The binder covered a broad surface of the target, a DUF669 domain-containing protein from Fusobacterium. This surface ran from a largely hydrophobic N-terminal helix across strands rich in aromatic residues and asparagines, and took in the neighbouring loops and part of a further helix. All structures were generated by a model, and the effects on binding were predicted from them rather than measured.

Target sequence: MSLADIFKELETTDFTTEKKDFSLKDGEYDGVIEKLEFKTNAKGTQWFSFTVNLIAENKKYFANLFMTEKTAKWNLTKFRDIIKSLTGEALTAEDFMNEVALAQRLNDNVVGKEITLVLETNKNGFQNFKFETDKMPF

Starting binder sequence: GLSGLSKELRQAIYAAYNEGVDSFNKALALAKSDDDSEDEKAFFTDQLMNAILGAIYFLKEKKDEIDDKEAKETIQLMIDHLESLFDSL

Predicted structure:
């Protein structure tokens, strides 16, 4: 089976009903964090990944924060804010000396935490996520 | 092929794959755009990379759930292709 064979099947397949199982519309979703990981691909791209179980939808959402040269400062700020909100811990620069180890230890503190996943599409058609984590009134 | 799968499952798999390819093509178009600042392009590229990874993870989960050998091989080709596209960004 080749990629050309796959594209030929795509050209003859009706997709009109299938998006319900894969993609999520903009909105707010009740979720529970399943895990936090630090990942690297073969080219050396690195990212933190939260796996979120969406309760009502019975789906997973993968919230990734990439550590690229241009976006790492902003994504690290977002990551620090998420961790502070979920665990109360204020991360420091020293914590990022070994991101695999950091994610492994933080994972124990974030698994099972409830969040609201907020999905919003910008003017260019790109969907962004955020966690609403300040709903601990008690 | 995916002809051994139910129509609904087959369509979901193709939709996820197509969304991954579409997200990559949007990232290429964004790189050529003069309308957005470099900071905006980087931010939007992150969102597109996230969408590609979401498609990959969905396909991996479906591959593990499926018994049909030909379908599993086809899904693996889709995964390999999307991972290659992601790696090129």
């Amino acid at each position: 089976m080749s990629l050309a064979d796959i594209f030929k099947e795509l050209e003859t397949t009706d997709f009109t009903t299938e998006k319900k199982d894969f993609s999520l519309k903009d909105g707010e979703y009740d979720g529970v964090i399943e895990k936090l990981e630090f990942k690297t691909n073969a080219k050396g791209t690195q990212w933190f990944s939260f796996t979120v179980n969406l309760i009502a939808e019975n789906k997973k959402y993968f919230a990734n924060l990439f550590m690229t040269e241009k976006t790492a400062k902003w994504n690290l700020t977002k990551f620090r804010d998420i961790i502070k909100s979920l665990t109360g811990e204020a991360l420091t620069a020293e914590d990022f000396m070994n991101e695999v180890a950091l994610a492994q230890r933080l994972n124990d503190n974030v698994v099972g935490k409830e969040i609201t996943l907020v999905l919003e599409t910008n003017k260019n058609g790109f969907q962004n996520f955020k966690f609403e984590t300040d709903k601990m009134p008690f | 092929g995916l002809s051994g799968l139910s129509k609904e499952l087959r369509q979901a798999i193709y939709a996820a794959y197509n969304e991954g390819v579409d997200s990559f093509n949007k990232a290429l178009a964004l790189a050529k755009s003069d309308d957005d600042s470099e900071d905006e392009k980087a931010f939007f590229t992150d969102q597109l990379m996230n969408a590609i990874l979401g498609a990959i993870y969905f396909l991996k989960e479906k591959k593990d759930e499926i018994d049909d050998k030909e379908a599993k091989e086809t899904i693996q080709l889709m995964i390999d292709h999307l991972e290659s596209l992601f790696d090129s960004l």

The binder was an 89-residue minibinder with three helices, the second of which supplied most of the interface. Each step made a substitution in the running best, initially the starting design.

The first step was Asp46Glu, in helix 2, where the aspartate lay against target Phe66 and Thr71 and hydrogen-bonded to Thr71 and Asn75. In this variant, predicted recognition of the target was intact. Glutamate kept those contacts and added a hydrogen bond to target Thr68, with no evident benefit. Either acid seemed to suit this polar patch, and Asp46 stayed.

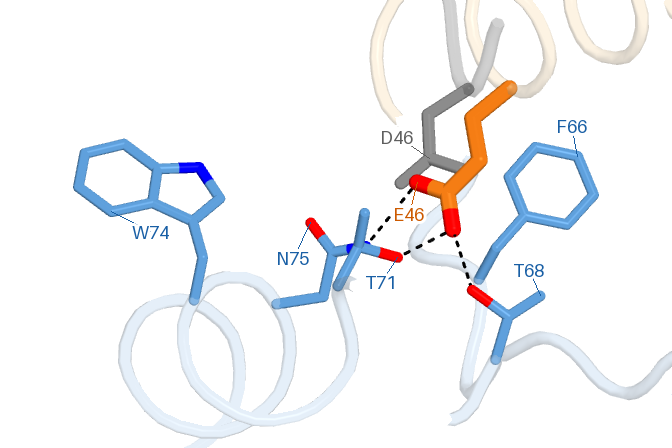
Asp46Glu is shown with the old side chain in gray, the new one in orange, and target Phe66, Thr68, Thr71, Trp74 and Asn75 in blue. Throughout, dashed lines are the polar contacts of just the one model drawn; the discussion ignores those that don't recur across predictions.

Phe43Leu replaced a helix 2 ring that rested on target Trp74. With leucine in place, modelled binding was about the same as for the running best. Leucine lost the tryptophan and only grazed target Thr71, which suggested that the aromatic pairing contributed little. It was not adopted.

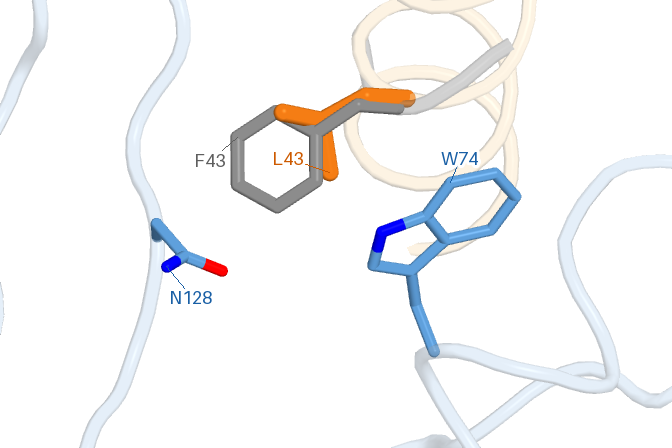
Phe43Leu is shown with target Trp74 and Asn128.

Asp36Tyr changed the loop before helix 2, where the aspartate hardly reached target Asn124. With this substitution, affinity was expected to increase. Tyrosine lay against Asn124 and hydrogen-bonded to it, probably because its longer side chain could span the gap between the two loops. This variant became the running best.

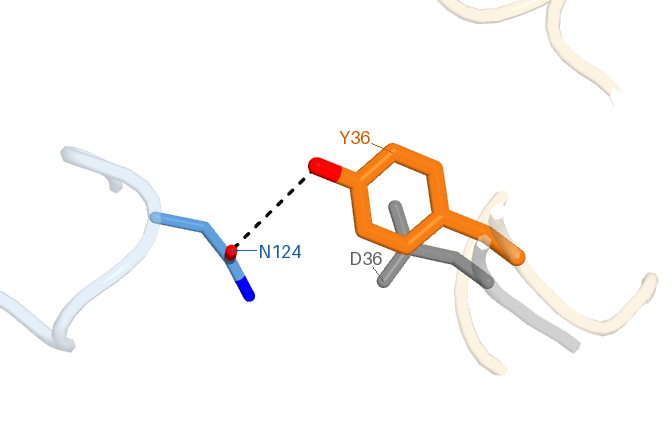
Asp36Tyr is shown beside target Asn124.

Gln11Glu put a charge on a helix 1 residue that touched target Glu18. Here the substitution kept predicted binding steady. The glutamate had no lasting partner, perhaps because the nearby target loop was itself acidic, and the lost contact appeared dispensable. Gln11 was retained.

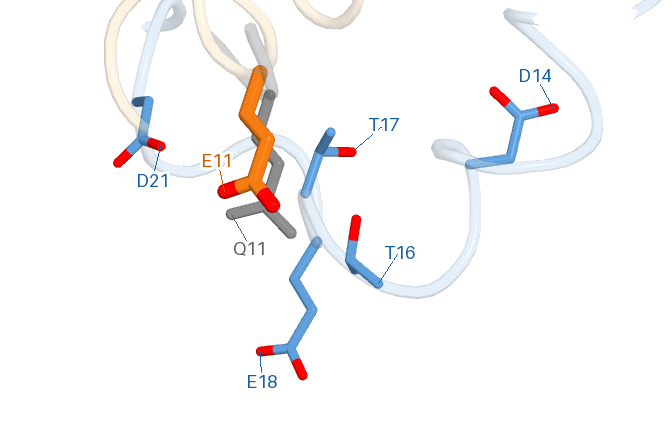
Gln11Glu is shown with target Asp14, Thr16, Thr17, Glu18 and Asp21.

Ala42Thr altered a helix 2 alanine that sat against target Lys70. In this variant, predicted recognition was far poorer. Threonine still met Lys70, but binder Asp46 lost its hydrogen bond to target Thr71, and binder Leu77 lost touch with target Ile6. A β-branched residue is less suited to a helix than alanine and may have disturbed how helix 2 was seated. Ala42 stayed.

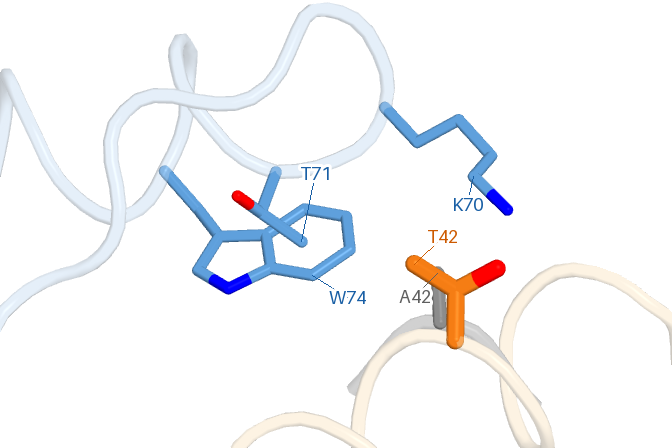
Ala42Thr is shown with target Lys70, Thr71 and Trp74.

Asn50Glu changed the middle of helix 2, where the asparagine hydrogen-bonded to target Tyr61 and to both the side chain and backbone of Asn64. With glutamate in place, computed binding was weaker than for the running best. It held the Asn64 side chain but lost the bonds to Tyr61 and the backbone. An amide can both donate and accept hydrogen bonds, whereas a carboxylate only accepts, which probably made glutamate a poorer match for this strand. Asn50 was kept.

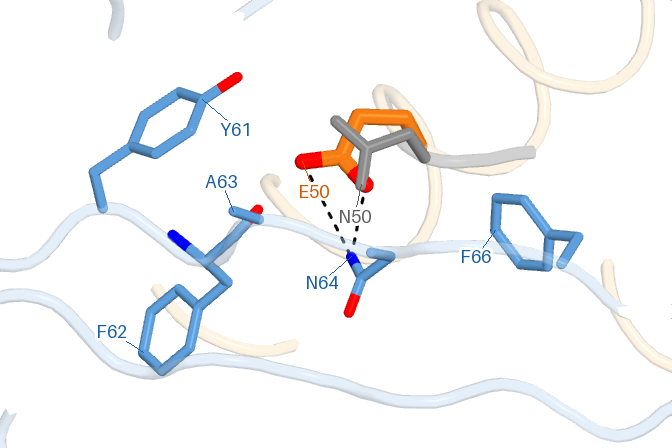
Asn50Glu is shown with target Tyr61, Phe62, Ala63, Asn64 and Phe66.

Phe44Glu exchanged a helix 2 ring that leaned on target Asn124 and Phe126 for an acid. Affinity was expected to stay put. Glutamate remained against Phe126 and hydrogen-bonded to target Asn122 and Asn124, so polar contacts may have made up for the lost ring. The running best was unchanged.

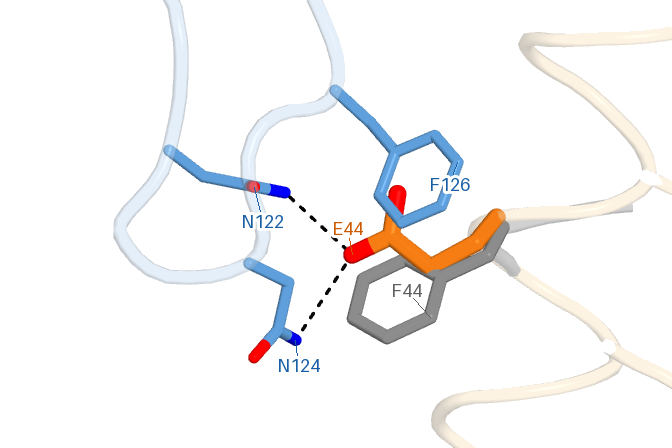
Phe44Glu is shown with target Asn122, Asn124 and Phe126.

Phe43Met returned to the ring that rested on target Trp74. Here methionine kept modelled binding steady. Like leucine, it gave up Trp74 and merely brushed target Thr71, again implying that the ring was not essential. Phe43 remained.

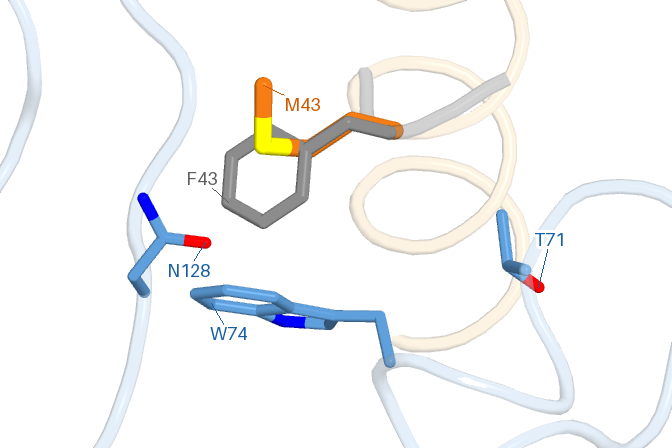
Phe43Met is shown with target Thr71, Trp74 and Asn128.

Ala42Trp placed a large ring where alanine met target Lys70. In this variant, predicted recognition was poorer, and it was set aside. Tryptophan touched Lys70 but gained no other partner. The contacts did not explain the decline, although both substitutions at this position were consistent with a preference for a small, helix-favoring residue. Size alone could not be the cause, since threonine fared worse.

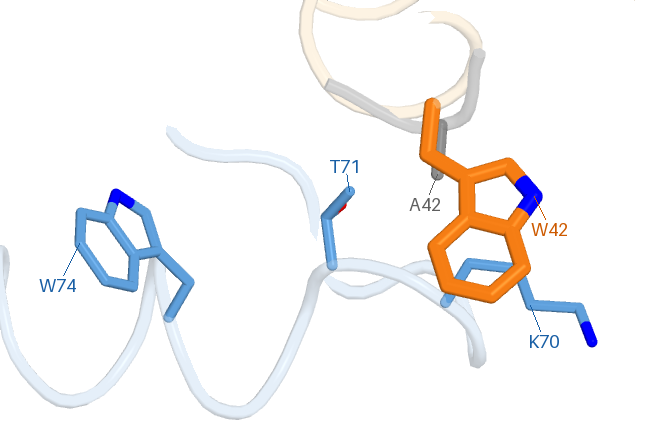
Ala42Trp is shown with target Lys70, Thr71 and Trp74.

Phe58Trp enlarged a helix 2 aromatic that lay against target Phe22. With tryptophan in place, computed binding was about the same as for the running best. The larger ring met the same partner and apparently offered nothing extra, so Phe58 stayed.

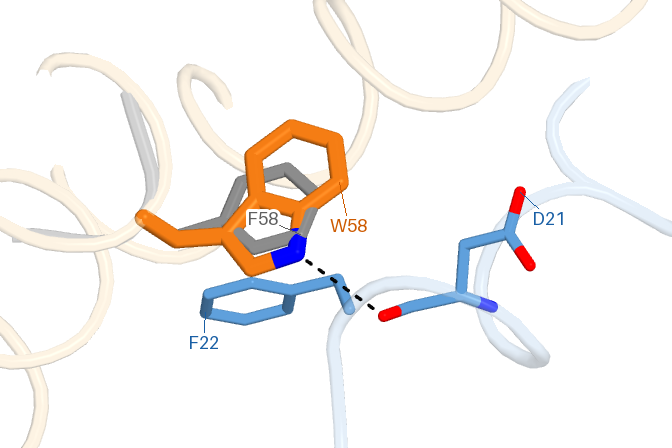
Phe58Trp is shown with target Asp21 and Phe22.

Gln47Ile changed a helix 2 glutamine that lay along target Phe126, Gln127 and Asn128 and hydrogen-bonded to Asn128. With this substitution, affinity was expected to increase. Isoleucine covered the same stretch of strand without the hydrogen bond. A nonpolar side chain probably suited the Phe126 ring better and cost less to bury than an amide. It was carried forward with Tyr36.

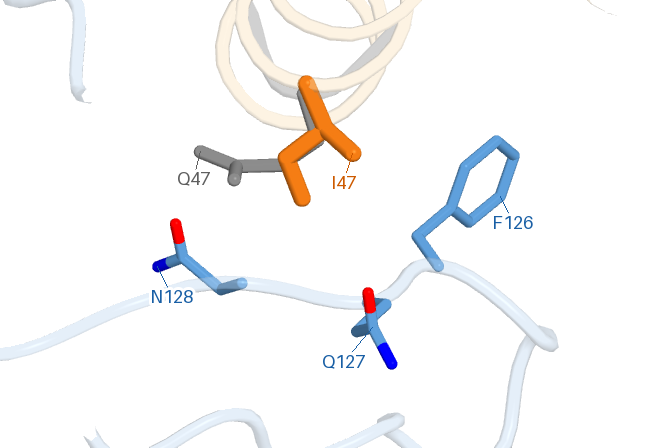
Gln47Ile is shown with target Phe126, Gln127 and Asn128.

Gly54Asn added a side chain to helix 2 where glycine made only glancing contact with target Phe22 and Phe62. Here the substitution raised predicted binding. Asparagine settled against target Tyr61 and Phe62 and hydrogen-bonded to the Phe62 backbone, while binder Ile47 slipped off target Gln127. The amide likely filled a gap and satisfied an exposed backbone group on the strand. It joined Tyr36 and Ile47 in the running best.

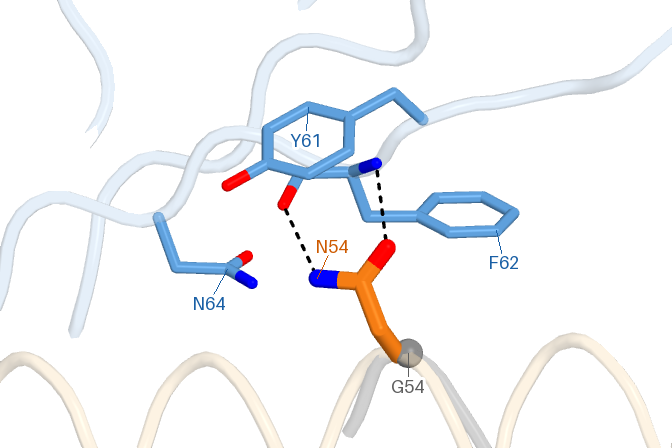
Gly54Asn is shown with target Tyr61, Phe62 and Asn64.

Thr74Arg replaced a helix 3 threonine that touched target Ile6. In this variant, predicted recognition was intact. Arginine found no stable partner. Elsewhere, binder Glu19 gained hydrogen bonds to target Ser23 while binder Tyr14 lost target Glu9, shifts that may have offset each other. Thr74 was kept.

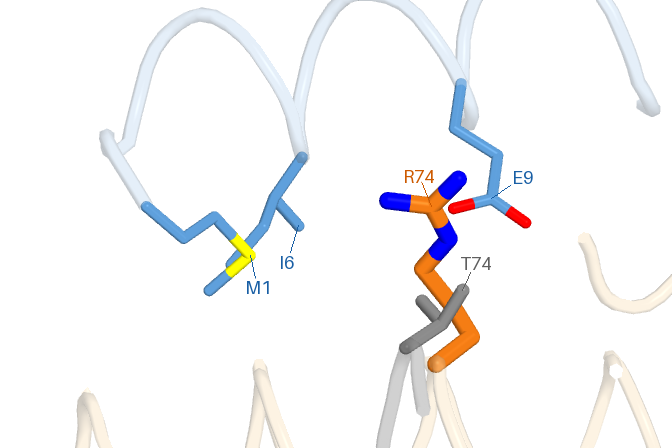
Thr74Arg is shown with target Met1, Ile6 and Glu9.

Gly1Asn altered the binder's N-terminal residue, which scarcely met target Met1. With asparagine in place, modelled binding matched that of the running best. The contact remained marginal, as might be expected at a flexible chain end, and Gly1 stayed.

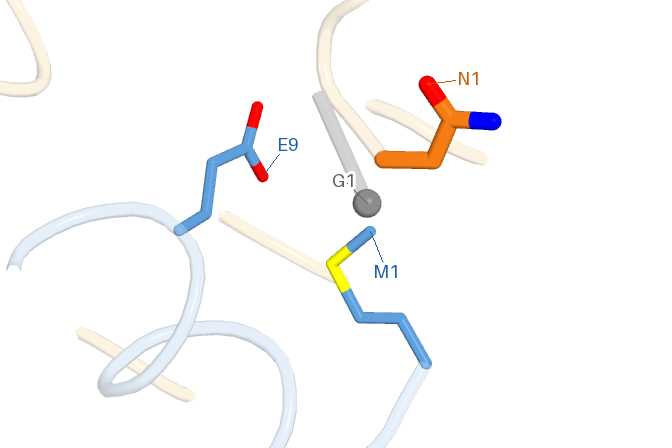
Gly1Asn is shown with target Met1 and Glu9.

Glu38Leu removed a charge near the start of helix 2, which in the running best only skimmed target Lys70. Affinity was expected to hold level. Leucine made no persistent contact, suggesting that this position lay at the fringe of the interface. It was not carried forward.

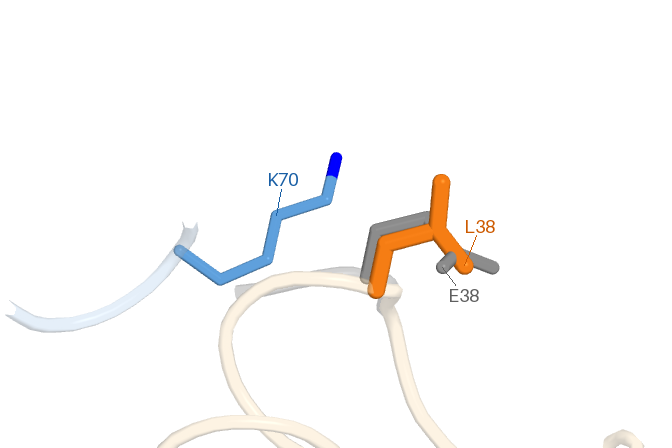
Glu38Leu is shown with target Lys70.

Glu38Asp shortened the same side chain near target Lys70 while preserving its charge. Here aspartate kept computed binding steady. It also had no regular partner, so neither charge nor length seemed to matter much, and Glu38 remained.

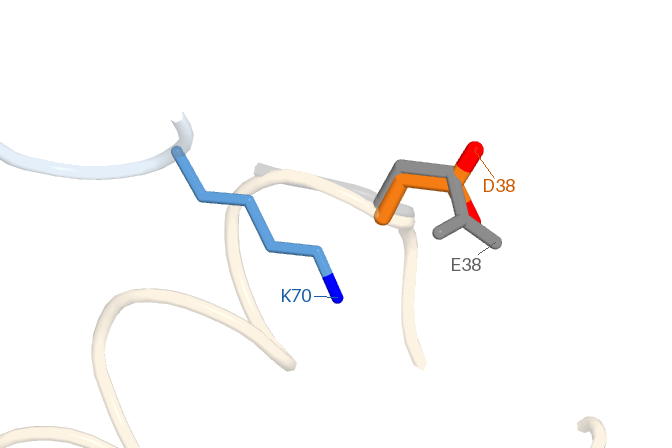
Glu38Asp is shown with target Lys70.

Tyr14Ile changed a helix 1 tyrosine that nestled among target Glu9, Leu10, Thr13 and Phe15 and hydrogen-bonded to Glu9. In this variant, predicted recognition was preserved. Isoleucine kept all of these partners except Glu9, which bonded instead to the backbone of binder Leu2. Hydrophobic packing and the replacement bond may have been enough to compensate. Tyr14 stayed.

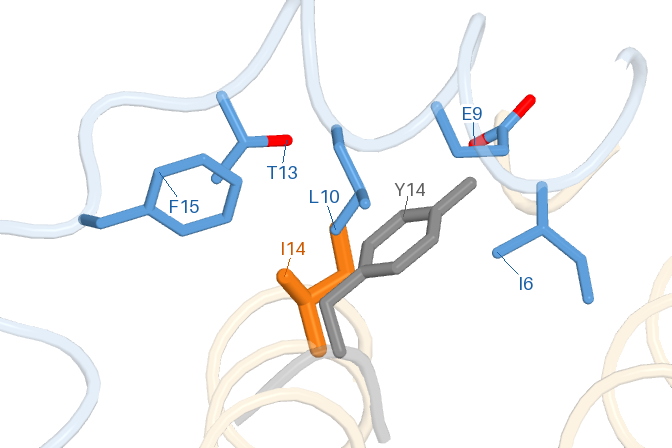
Tyr14Ile is shown with target Ile6, Glu9, Leu10, Thr13 and Phe15.

Asp87Asn neutralized a helix 3 residue that hydrogen-bonded to target Asn41 and touched Lys43. With asparagine in place, modelled binding was about the same as for the running best. The amide kept the bond to Asn41 and rested on that residue instead of Lys43, so the charge appeared unnecessary. Asp87 was retained.

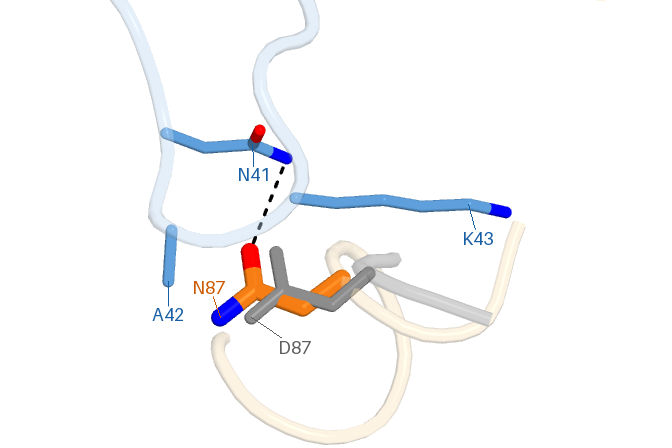
Asp87Asn is shown with target Asn41, Ala42 and Lys43.

Ile47Phe put a ring where isoleucine met target Phe126 and Asn128. Affinity was expected to stay put. Phenylalanine held both partners and also reached target Gln127, consistent with hydrophobic character mattering more here than exact shape. Ile47 stayed.

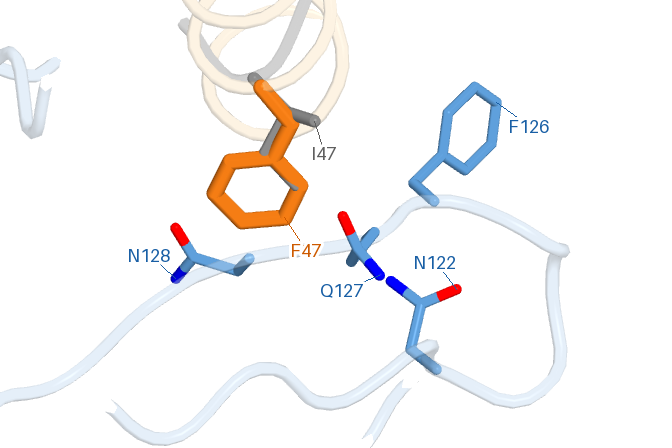
Ile47Phe is shown with target Asn122, Phe126, Gln127 and Asn128.

The best design overall was Asp36Tyr+Gln47Ile+Gly54Asn. Its predicted binding was far better than that of the starting design, and its interface was modelled with confidence.

Final binder sequence: GLSGLSKELRQAIYAAYNEGVDSFNKALALAKSDDYSEDEKAFFTDILMNAILNAIYFLKEKKDEIDDKEAKETIQLMIDHLESLFDSL

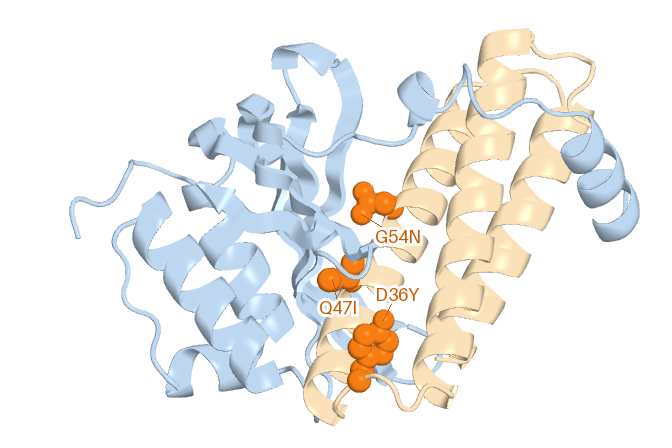
The whole complex is shown with the target in pale blue, the binder in pale orange, and the side chains of Asp36Tyr+Gln47Ile+Gly54Asn as orange spheres.

The predictions favored a binder whose second helix offered short amides, Asn50 and Asn54, to the backbone and side chains of the target strand from Tyr61 to Asn64. They also favored a hydrophobic residue, isoleucine or phenylalanine, at binder position 47 against target Phe126, a tyrosine at 36 reaching target Asn124, and alanine at 42 beside target Lys70. Either acid served at binder position 46 and either tested aromatic at 58, while positions 1, 11, 14, 38, 43, 44, 74 and 87 tolerated the substitutions tried. Binder Leu53 and Phe86 covered target Trp47 and Phe66, and binder Tyr17, Leu77 and Met78 covered target Ile6, but their importance went untested. The changes to avoid, according to the predictions, were a β-branched or bulky residue at binder position 42 and a longer, acidic side chain in place of Asn50.